The starting design was an 89-residue helical minibinder with no confidently predicted position on its target, the bacterial ribosomal silencing factor RsfS. All structures and outcomes here came from a prediction model, so real binding may differ.

Target sequence: MKDKSFKIIENSLEDIKALDTKVLNLQKLNTFTDTLLITSGSSSTHMSAISDRVIDDLKKNKIPIQSVQGKNSSDWILLDLGNIVINIMSVSARQYYDLESLWDDSLA

Starting binder sequence: SPDEDETPEERLRRIQRGVYLSLIMSAFEQMPKEKDPKKRRLLRRKRRRLFRAIQAAVMTFDPDADSDAERARLEAEVERLRKAILAEP

A model of the two together, with the target as the first chain:
Amino acid sequence: MKDKSFKIIENSLEDIKALDTKVLNLQKLNTFTDTLLITSGSSSTHMSAISDRVIDDLKKNKIPIQSVQGKNSSDWILLDLGNIVINIMSVSARQYYDLESLWDDSLA
Amino acid sequence: SPDEDETPEERLRRIQRGVYLSLIMSAFEQMPKEKDPKKRRLLRRKRRRLFRAIQAAVMTFDPDADSDAERARLEAEVERLRKAILAEP
Repeated sequence: MKDKSFKIIENSLEDIKALDTKVLNLQKLNTFTDTLLITSGSSSTHMSAISDRVIDDLKKNKIPIQSVQGKNSSDWILLDLGNIVINIMSVSARQYYDLESLWDDSLA
Repeated sequence: SPDEDETPEERLRRIQRGVYLSLIMSAFEQMPKEKDPKKRRLLRRKRRRLFRAIQAAVMTFDPDADSDAERARLEAEVERLRKAILAEP
């Protein structure tokens, strides 16, 4: 299957108005996943809504979710789909942990 | 699809991913919180180093060993790494 999961996720995030979605392609690094997606919610309620919307849309399209971590967190919710890992973070936690810079040198 | 059986390599990747994600979240949550910009910048570099060390450690997961023992071994290794990295100037 081509990466139809990614398109579904993109549409879900647009519809629920997730903030500042960034996608890192990790395929060349031969690591634990192929695609790392990072996005933000404006509040814990918005983060939960983003998580629920993505989960619901993936379920409707029969795409399995392997795990959800931090489901009740106000800072960091993680959805593991296998080839895609989705990070839904508060704006402050995203800036603090700075996951995006972890691969700056490796992806360059 | 009924032929979506997991290969041994796919099983190993799934296990490594689960262990990795759990270790990253736990280790980052245990890092100190800092408001001082200079100390926050230092902690950011230490989190980057810890992240890469955890990634390397997870790749040593032995699929032929007891899974619970391997998880415990990696948890202990990450704890040692976190403490060592935090202790650096």

Each trial made one or more swaps in the parent, the best binder so far, and was compared with it.

The first trial, Asp5→Asn + Glu34→Tyr, ranked far better and became the parent. The binder now had a defined position, with the backbone of its loop residue Tyr34 hydrogen-bonded to the target's Tyr96. Asn5, also in a loop, made no lasting contact. Removing negative charge may have suited this acidic target, but neither swap was tested alone.

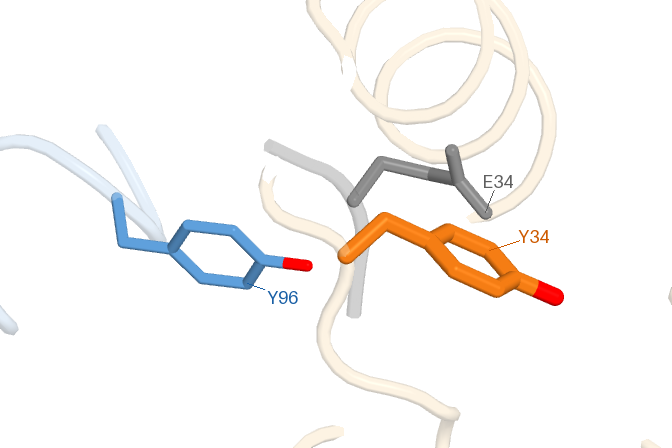
Glu34→Tyr is shown near the target's Tyr96, with the old side chain in gray, the new one in orange and target residues in blue. Here and below, any dashes link polar atoms that lie close in one sampled model; the text goes by what most predictions agree on, which may be fewer bonds.

With Lys33→Gln, predicted affinity was lower. Both side chains rested against the target's Tyr96 from the binder's loop, so the contacts did not explain the drop. Losing a positive charge was one possible cause.

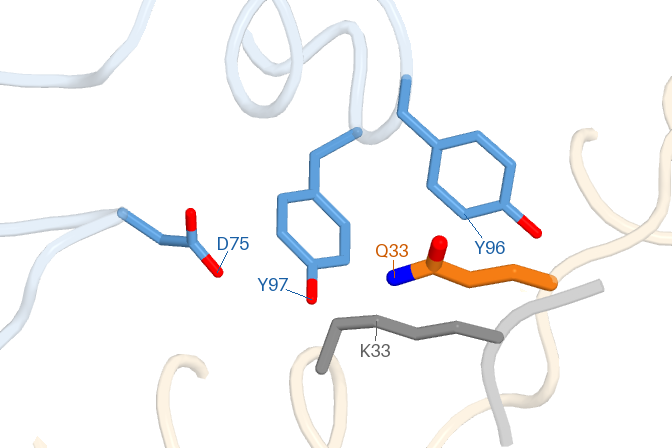
Lys33→Gln is shown with the target's Asp75, Tyr96 and Tyr97.

Arg14→Met + Lys33→Gln + Tyr34→Ser was expected to be a much weaker binder. The model could no longer place it reliably. In the parent, first-helix Arg14 had lain against the target's Gln66, while Lys33 and Tyr34 engaged the target's Tyr96. Since Gln33 alone had preserved the placement, the other swaps probably added to the damage.

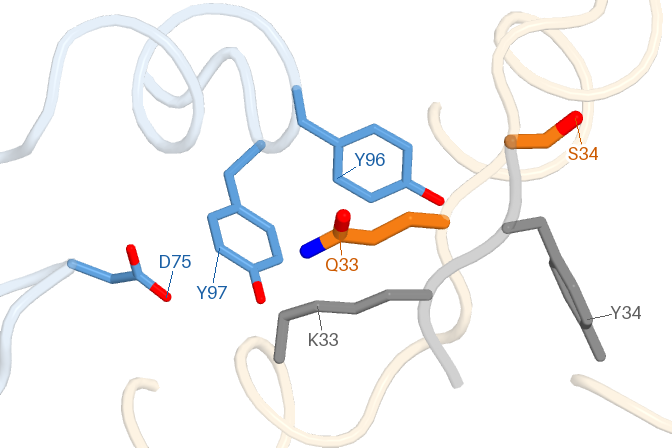
Lys33→Gln + Tyr34→Ser is shown with the target's Asp75, Tyr96 and Tyr97.

Next, Met25→Leu + Arg48→Thr ranked far worse, also without a settled position. Met25 in the first helix had packed against the target's Gln69, Trp76 and Leu78. Arg48 in the second had touched the target's Leu102 and formed a salt bridge with its Asp105. Leucine is less flexible than methionine, and threonine is short and uncharged, so either could have been responsible.

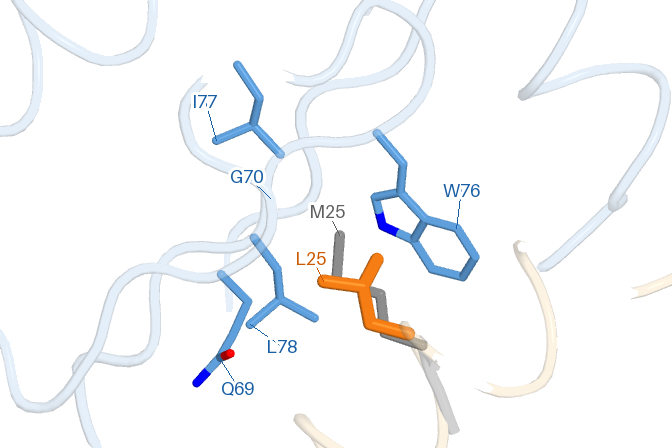
Met25→Leu is shown with the target's Gln69, Trp76 and Leu78.

Predicted affinity fell with Gln16→Tyr + Tyr34→Trp + Phe51→Tyr. First-helix Tyr16 lost glutamine's contact with the target's Phe32, and Trp34 only grazed the target's Tyr96, without the backbone hydrogen bond. Second-helix Tyr51 still met the target's Leu102 and Trp103. The binder's Val58 and Met59 left Phe32 as its Leu21 reached it, suggesting that the larger side chains had shifted the fit.

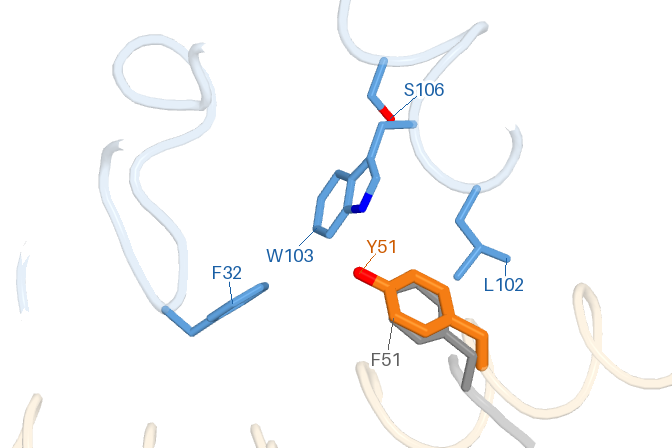
Phe51→Tyr is shown with the target's Phe32, Leu102 and Trp103.

Arg17→Tyr + Met25→Phe ranked much worse, and its placement became uncertain. From the first helix, Arg17 had formed a salt bridge with the target's Asp80, hydrogen-bonded to its Gln66 and Phe32 backbone, and packed against its Phe32, Asp80 and Gly82. Tyrosine could not supply that charge, and a rigid ring may have fitted poorly in place of Met25.

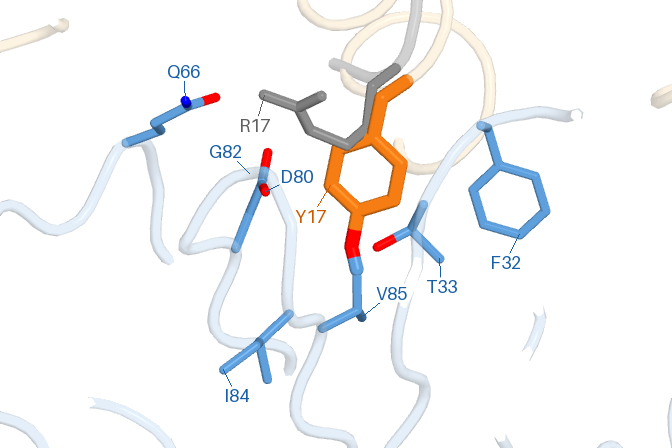
Arg17→Tyr is shown with the target's Phe32, Gln66, Asp80 and Gly82.

The trial of Phe28→Leu + Tyr34→Trp gave a lower predicted affinity. First-helix Leu28 kept phenylalanine's contacts with the target's Trp76 and Tyr97 but not its Leu102, and Trp34 again lacked the backbone hydrogen bond. The binder's Arg47 and Phe51 also parted from the target's Tyr96 and Trp103, respectively. Trp34 recurred in lower-ranked designs, which made it a suspect.

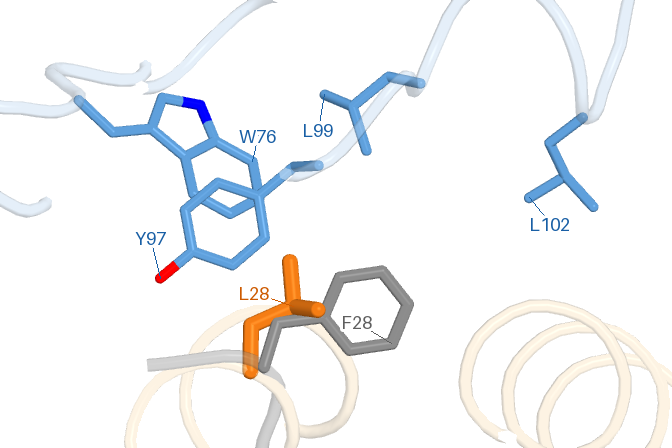
Phe28→Leu is shown with the target's Trp76, Tyr97, Leu99 and Leu102.

Arg13→Leu + Lys33→Pro was expected to be a far weaker binder. No reliable arrangement remained. First-helix Arg13 had hydrogen-bonded to the backbone of the target's Thr31, which a leucine side chain cannot do. Proline removed the charge of Lys33 and may also have constrained the loop beside the target's Tyr96.

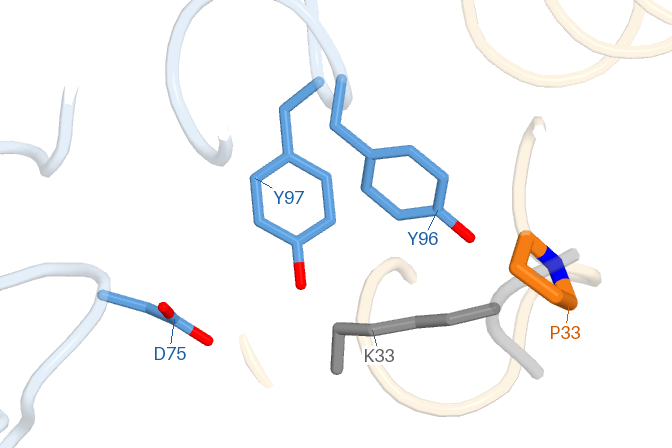
Lys33→Pro is shown with the target's Asp75, Tyr96 and Tyr97.

On its own, Arg14→Met ranked worse. Methionine still lay against the target's Gln66, but the binder's Arg13 and Arg17 lost their hydrogen bonds to the target backbone, and its Gln16 left the target's Phe32. New contacts from the binder's Leu21 to Phe32 and its Gln55 to the target's Thr31 did not compensate. Arg14 seemed to help position its neighbors.

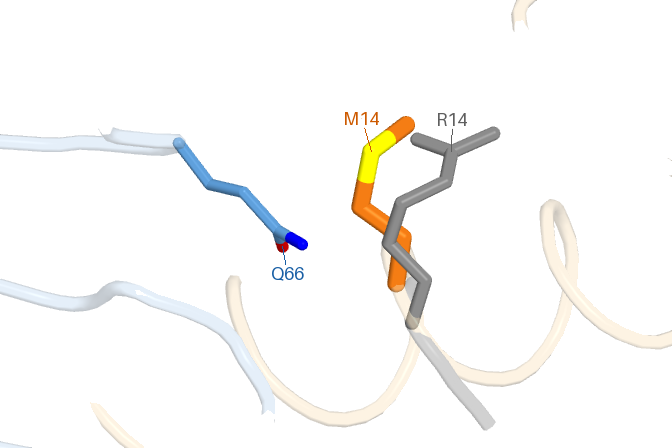
Arg14→Met is shown with the target's Gln66.

Leu21→Ile sharply lowered predicted affinity. Leucine had reached from the first helix to the target's Leu78, Asp80 and Val85, whereas the isoleucine design had no dependable placement. The two are equally large and similarly hydrophobic, so shape probably mattered: isoleucine branches closer to the backbone.

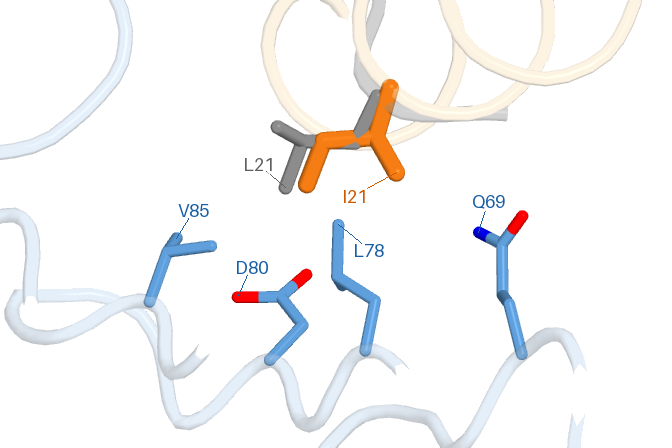
Leu21→Ile is shown with the target's Gln69, Leu78, Asp80 and Val85.

Leu21→Gln + Arg44→Phe + Arg48→Gly ranked far worse. Again the model could not seat the binder. Glutamine put a polar group where leucine had met the target's Leu78 and Val85, and glycine removed the salt bridge to its Asp105. Second-helix Arg44 had only brushed the target's Asp98, but replacing it removed further positive charge. The separate effects were unresolved.

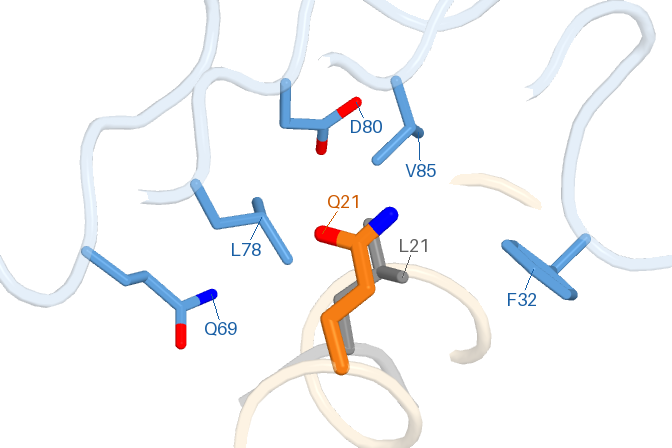
Leu21→Gln is shown with the target's Phe32, Leu78, Asp80 and Val85.

With Tyr20→Phe, the design was expected to be a much stronger binder, and it became the parent. This first-helix residue stayed against the target's Phe32 but left its Trp103. The binder's Arg47 and Arg52 gained hydrogen bonds to the backbone of the target's Tyr97 and Leu102, respectively, although Arg47 stopped packing on the target's Tyr96 and the binder's Val58 left Phe32. Removing a hydroxyl from hydrophobic surroundings plausibly let the helices settle more comfortably.

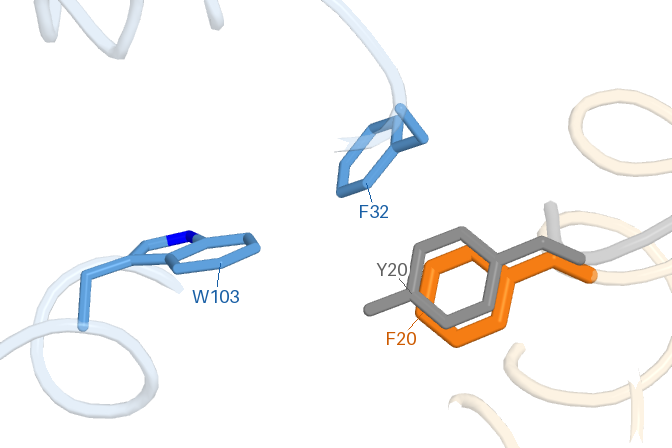
Tyr20→Phe is shown with the target's Phe32 and Trp103.

Predicted affinity was much lower with Gln16→Lys. In this parent, neither side chain held a lasting contact with the target. The binder's Arg52 lost its backbone hydrogen bond, while its Tyr34 and Arg40 gained contacts with the target's Tyr96. These changes did not account for so large a drop, which showed that added positive charge was not always favored.

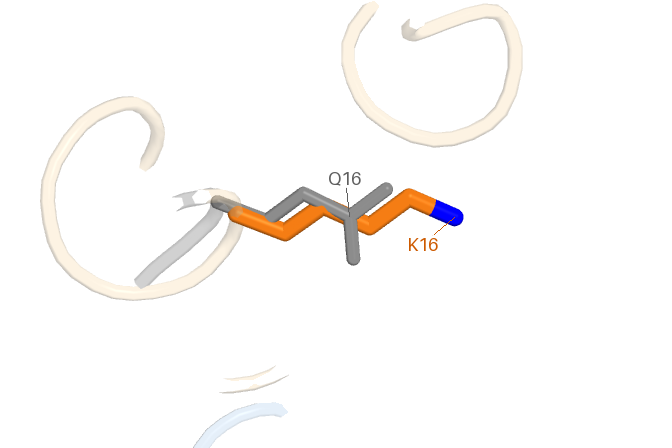
Gln16→Lys is shown with no target residue close enough to draw.

Ile24→Met + Glu29→Gln + Lys38→Ala ranked better, and all three swaps were carried forward. In the first helix, Met24 packed against the target's Trp76, which isoleucine had only skimmed. Gln29 removed a negative charge close to the target's Asp75 and lightly touched that region. Position 38 in the second helix made no lasting contact before or after. Closer packing and less repulsion were both plausible contributors.

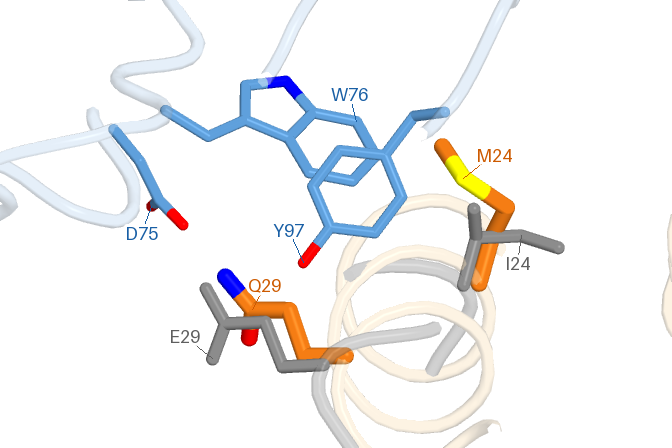
Ile24→Met + Glu29→Gln is shown with the target's Asp75, Trp76 and Tyr97.

Ser22→His + Phe28→Leu left predicted affinity about the same, and the parent was kept. Like serine, first-helix His22 only brushed the target's Gln69. Leu28 loosened the packing that phenylalanine had made with the target's Trp76, Tyr97, Leu99 and Leu102. Other contacts came and went, with the binder's Arg13 and Gln16 reaching the target's Phe32 and its Phe20 reaching the target's Trp103. Those gains may have offset the losses.

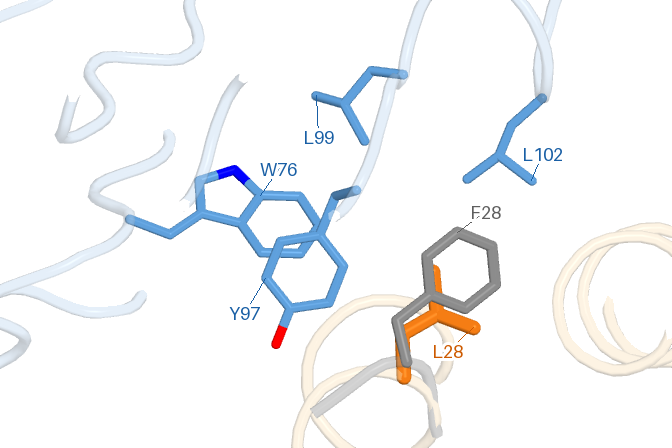
Phe28→Leu is shown with the target's Trp76, Tyr97, Leu99 and Leu102.

Predicted affinity rose with Phe20→Leu + Arg47→Tyr, which became the parent. Leu20 kept the contact with the target's Phe32, so a ring appeared unnecessary there. Tyr47 gave up arginine's hydrogen bonds to the backbone of the target's Tyr96 and Tyr97 and only grazed its Leu102. Meanwhile, the binder's Gln29 packed against Tyr97, and its Met31 and Arg40 against Tyr96. The benefit may have come from that rearrangement, though neither swap was isolated.

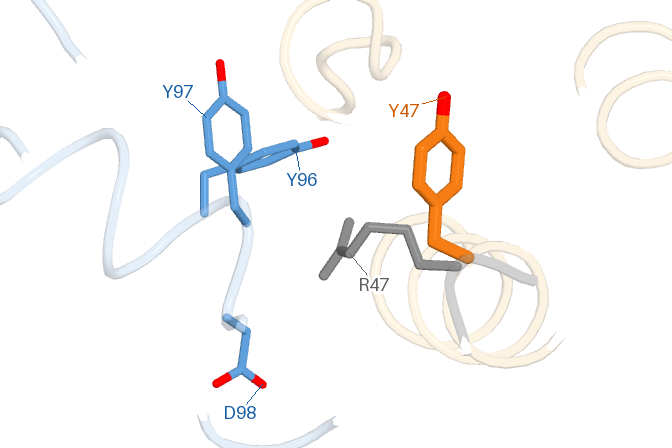
Arg47→Tyr is shown with the target's Tyr96, Tyr97 and Asp98.

Leu21→Ala + Tyr34→Met ranked worse. Alanine kept the target's Leu78 but lost its Phe32, Asp80 and Val85, while Met34 preserved the backbone hydrogen bond to its Tyr96. The binder's Gly18, Ser22 and Arg44 gained hydrogen bonds, but its Met24, Leu43 and Gln55 lost contacts. Reduced packing at position 21 was a likely cause, consistent with a preference for leucine's shape.

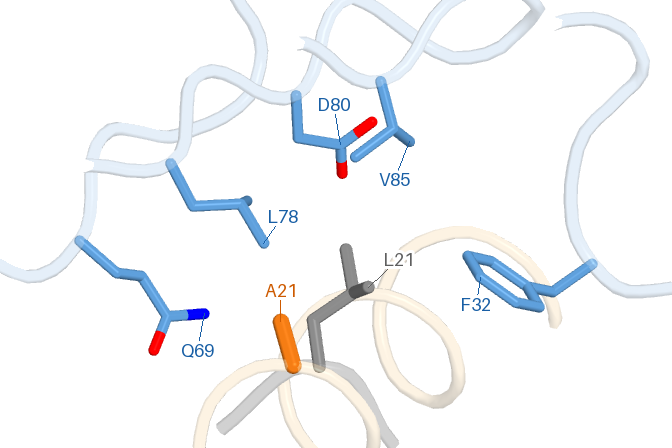
Leu21→Ala is shown with the target's Phe32, Leu78, Asp80 and Val85.

The best design overall came from the Phe20→Leu + Arg47→Tyr trial. It ranked far better than the start and had a confidently predicted interface. Its net changes were Asp5→Asn + Tyr20→Leu + Ile24→Met + Glu29→Gln + Glu34→Tyr + Lys38→Ala + Arg47→Tyr.

Final binder sequence: SPDENETPEERLRRIQRGVLLSLMMSAFQQMPKYKDPAKRRLLRRKYRRLFRAIQAAVMTFDPDADSDAERARLEAEVERLRKAILAEP

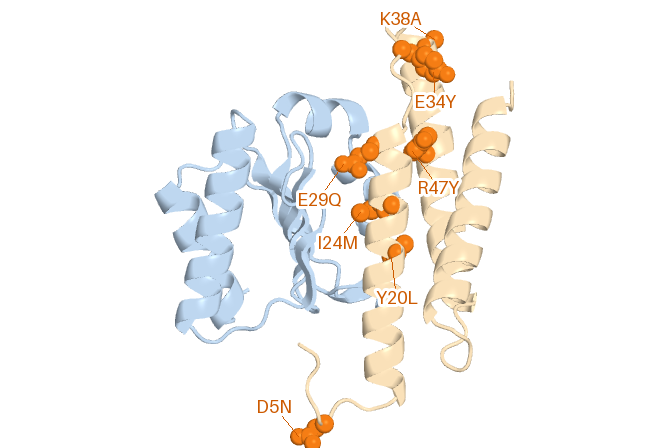
The final complex is shown with the target in pale blue, the binder in pale orange and side chains that differ from the start as orange spheres.

Against RsfS, the predictions favored a hydrophobic face on the binder's first helix. Position 20 suited a nonpolar side chain against the target's Phe32, and position 21 suited leucine against its Leu78 and Val85. Flexible methionines at 24 and 25 met the target's Trp76, while Phe28 covered the patch from Trp76 to Leu102, although leucine there was tolerated in one combination. Polar residues bordered this face: the binder's Arg14 lay on the target's Gln66, Arg17 paired with its Asp80, and neutral Gln29 hydrogen-bonded to its Asp75.

The favored loop hydrogen-bonded to the target's Tyr96 through the backbone of Pro32 and Tyr34, with the binder's Met31, Arg40 and Leu43 packing around that ring. On the second helix, Arg44 and Arg48 hydrogen-bonded to the target's Gln95 backbone and Ser101, respectively, Phe51 covered its Leu102 and Trp103, and Gln55 hydrogen-bonded to its Thr31.

The single swaps argued against isoleucine at binder position 21, tyrosine at 20, lysine at 16, methionine at 14 and glutamine at 33. Less directly, the combined swaps suggested avoiding tryptophan at 34, an acidic residue at 29, and the loss of Arg17, Met25 or Arg48.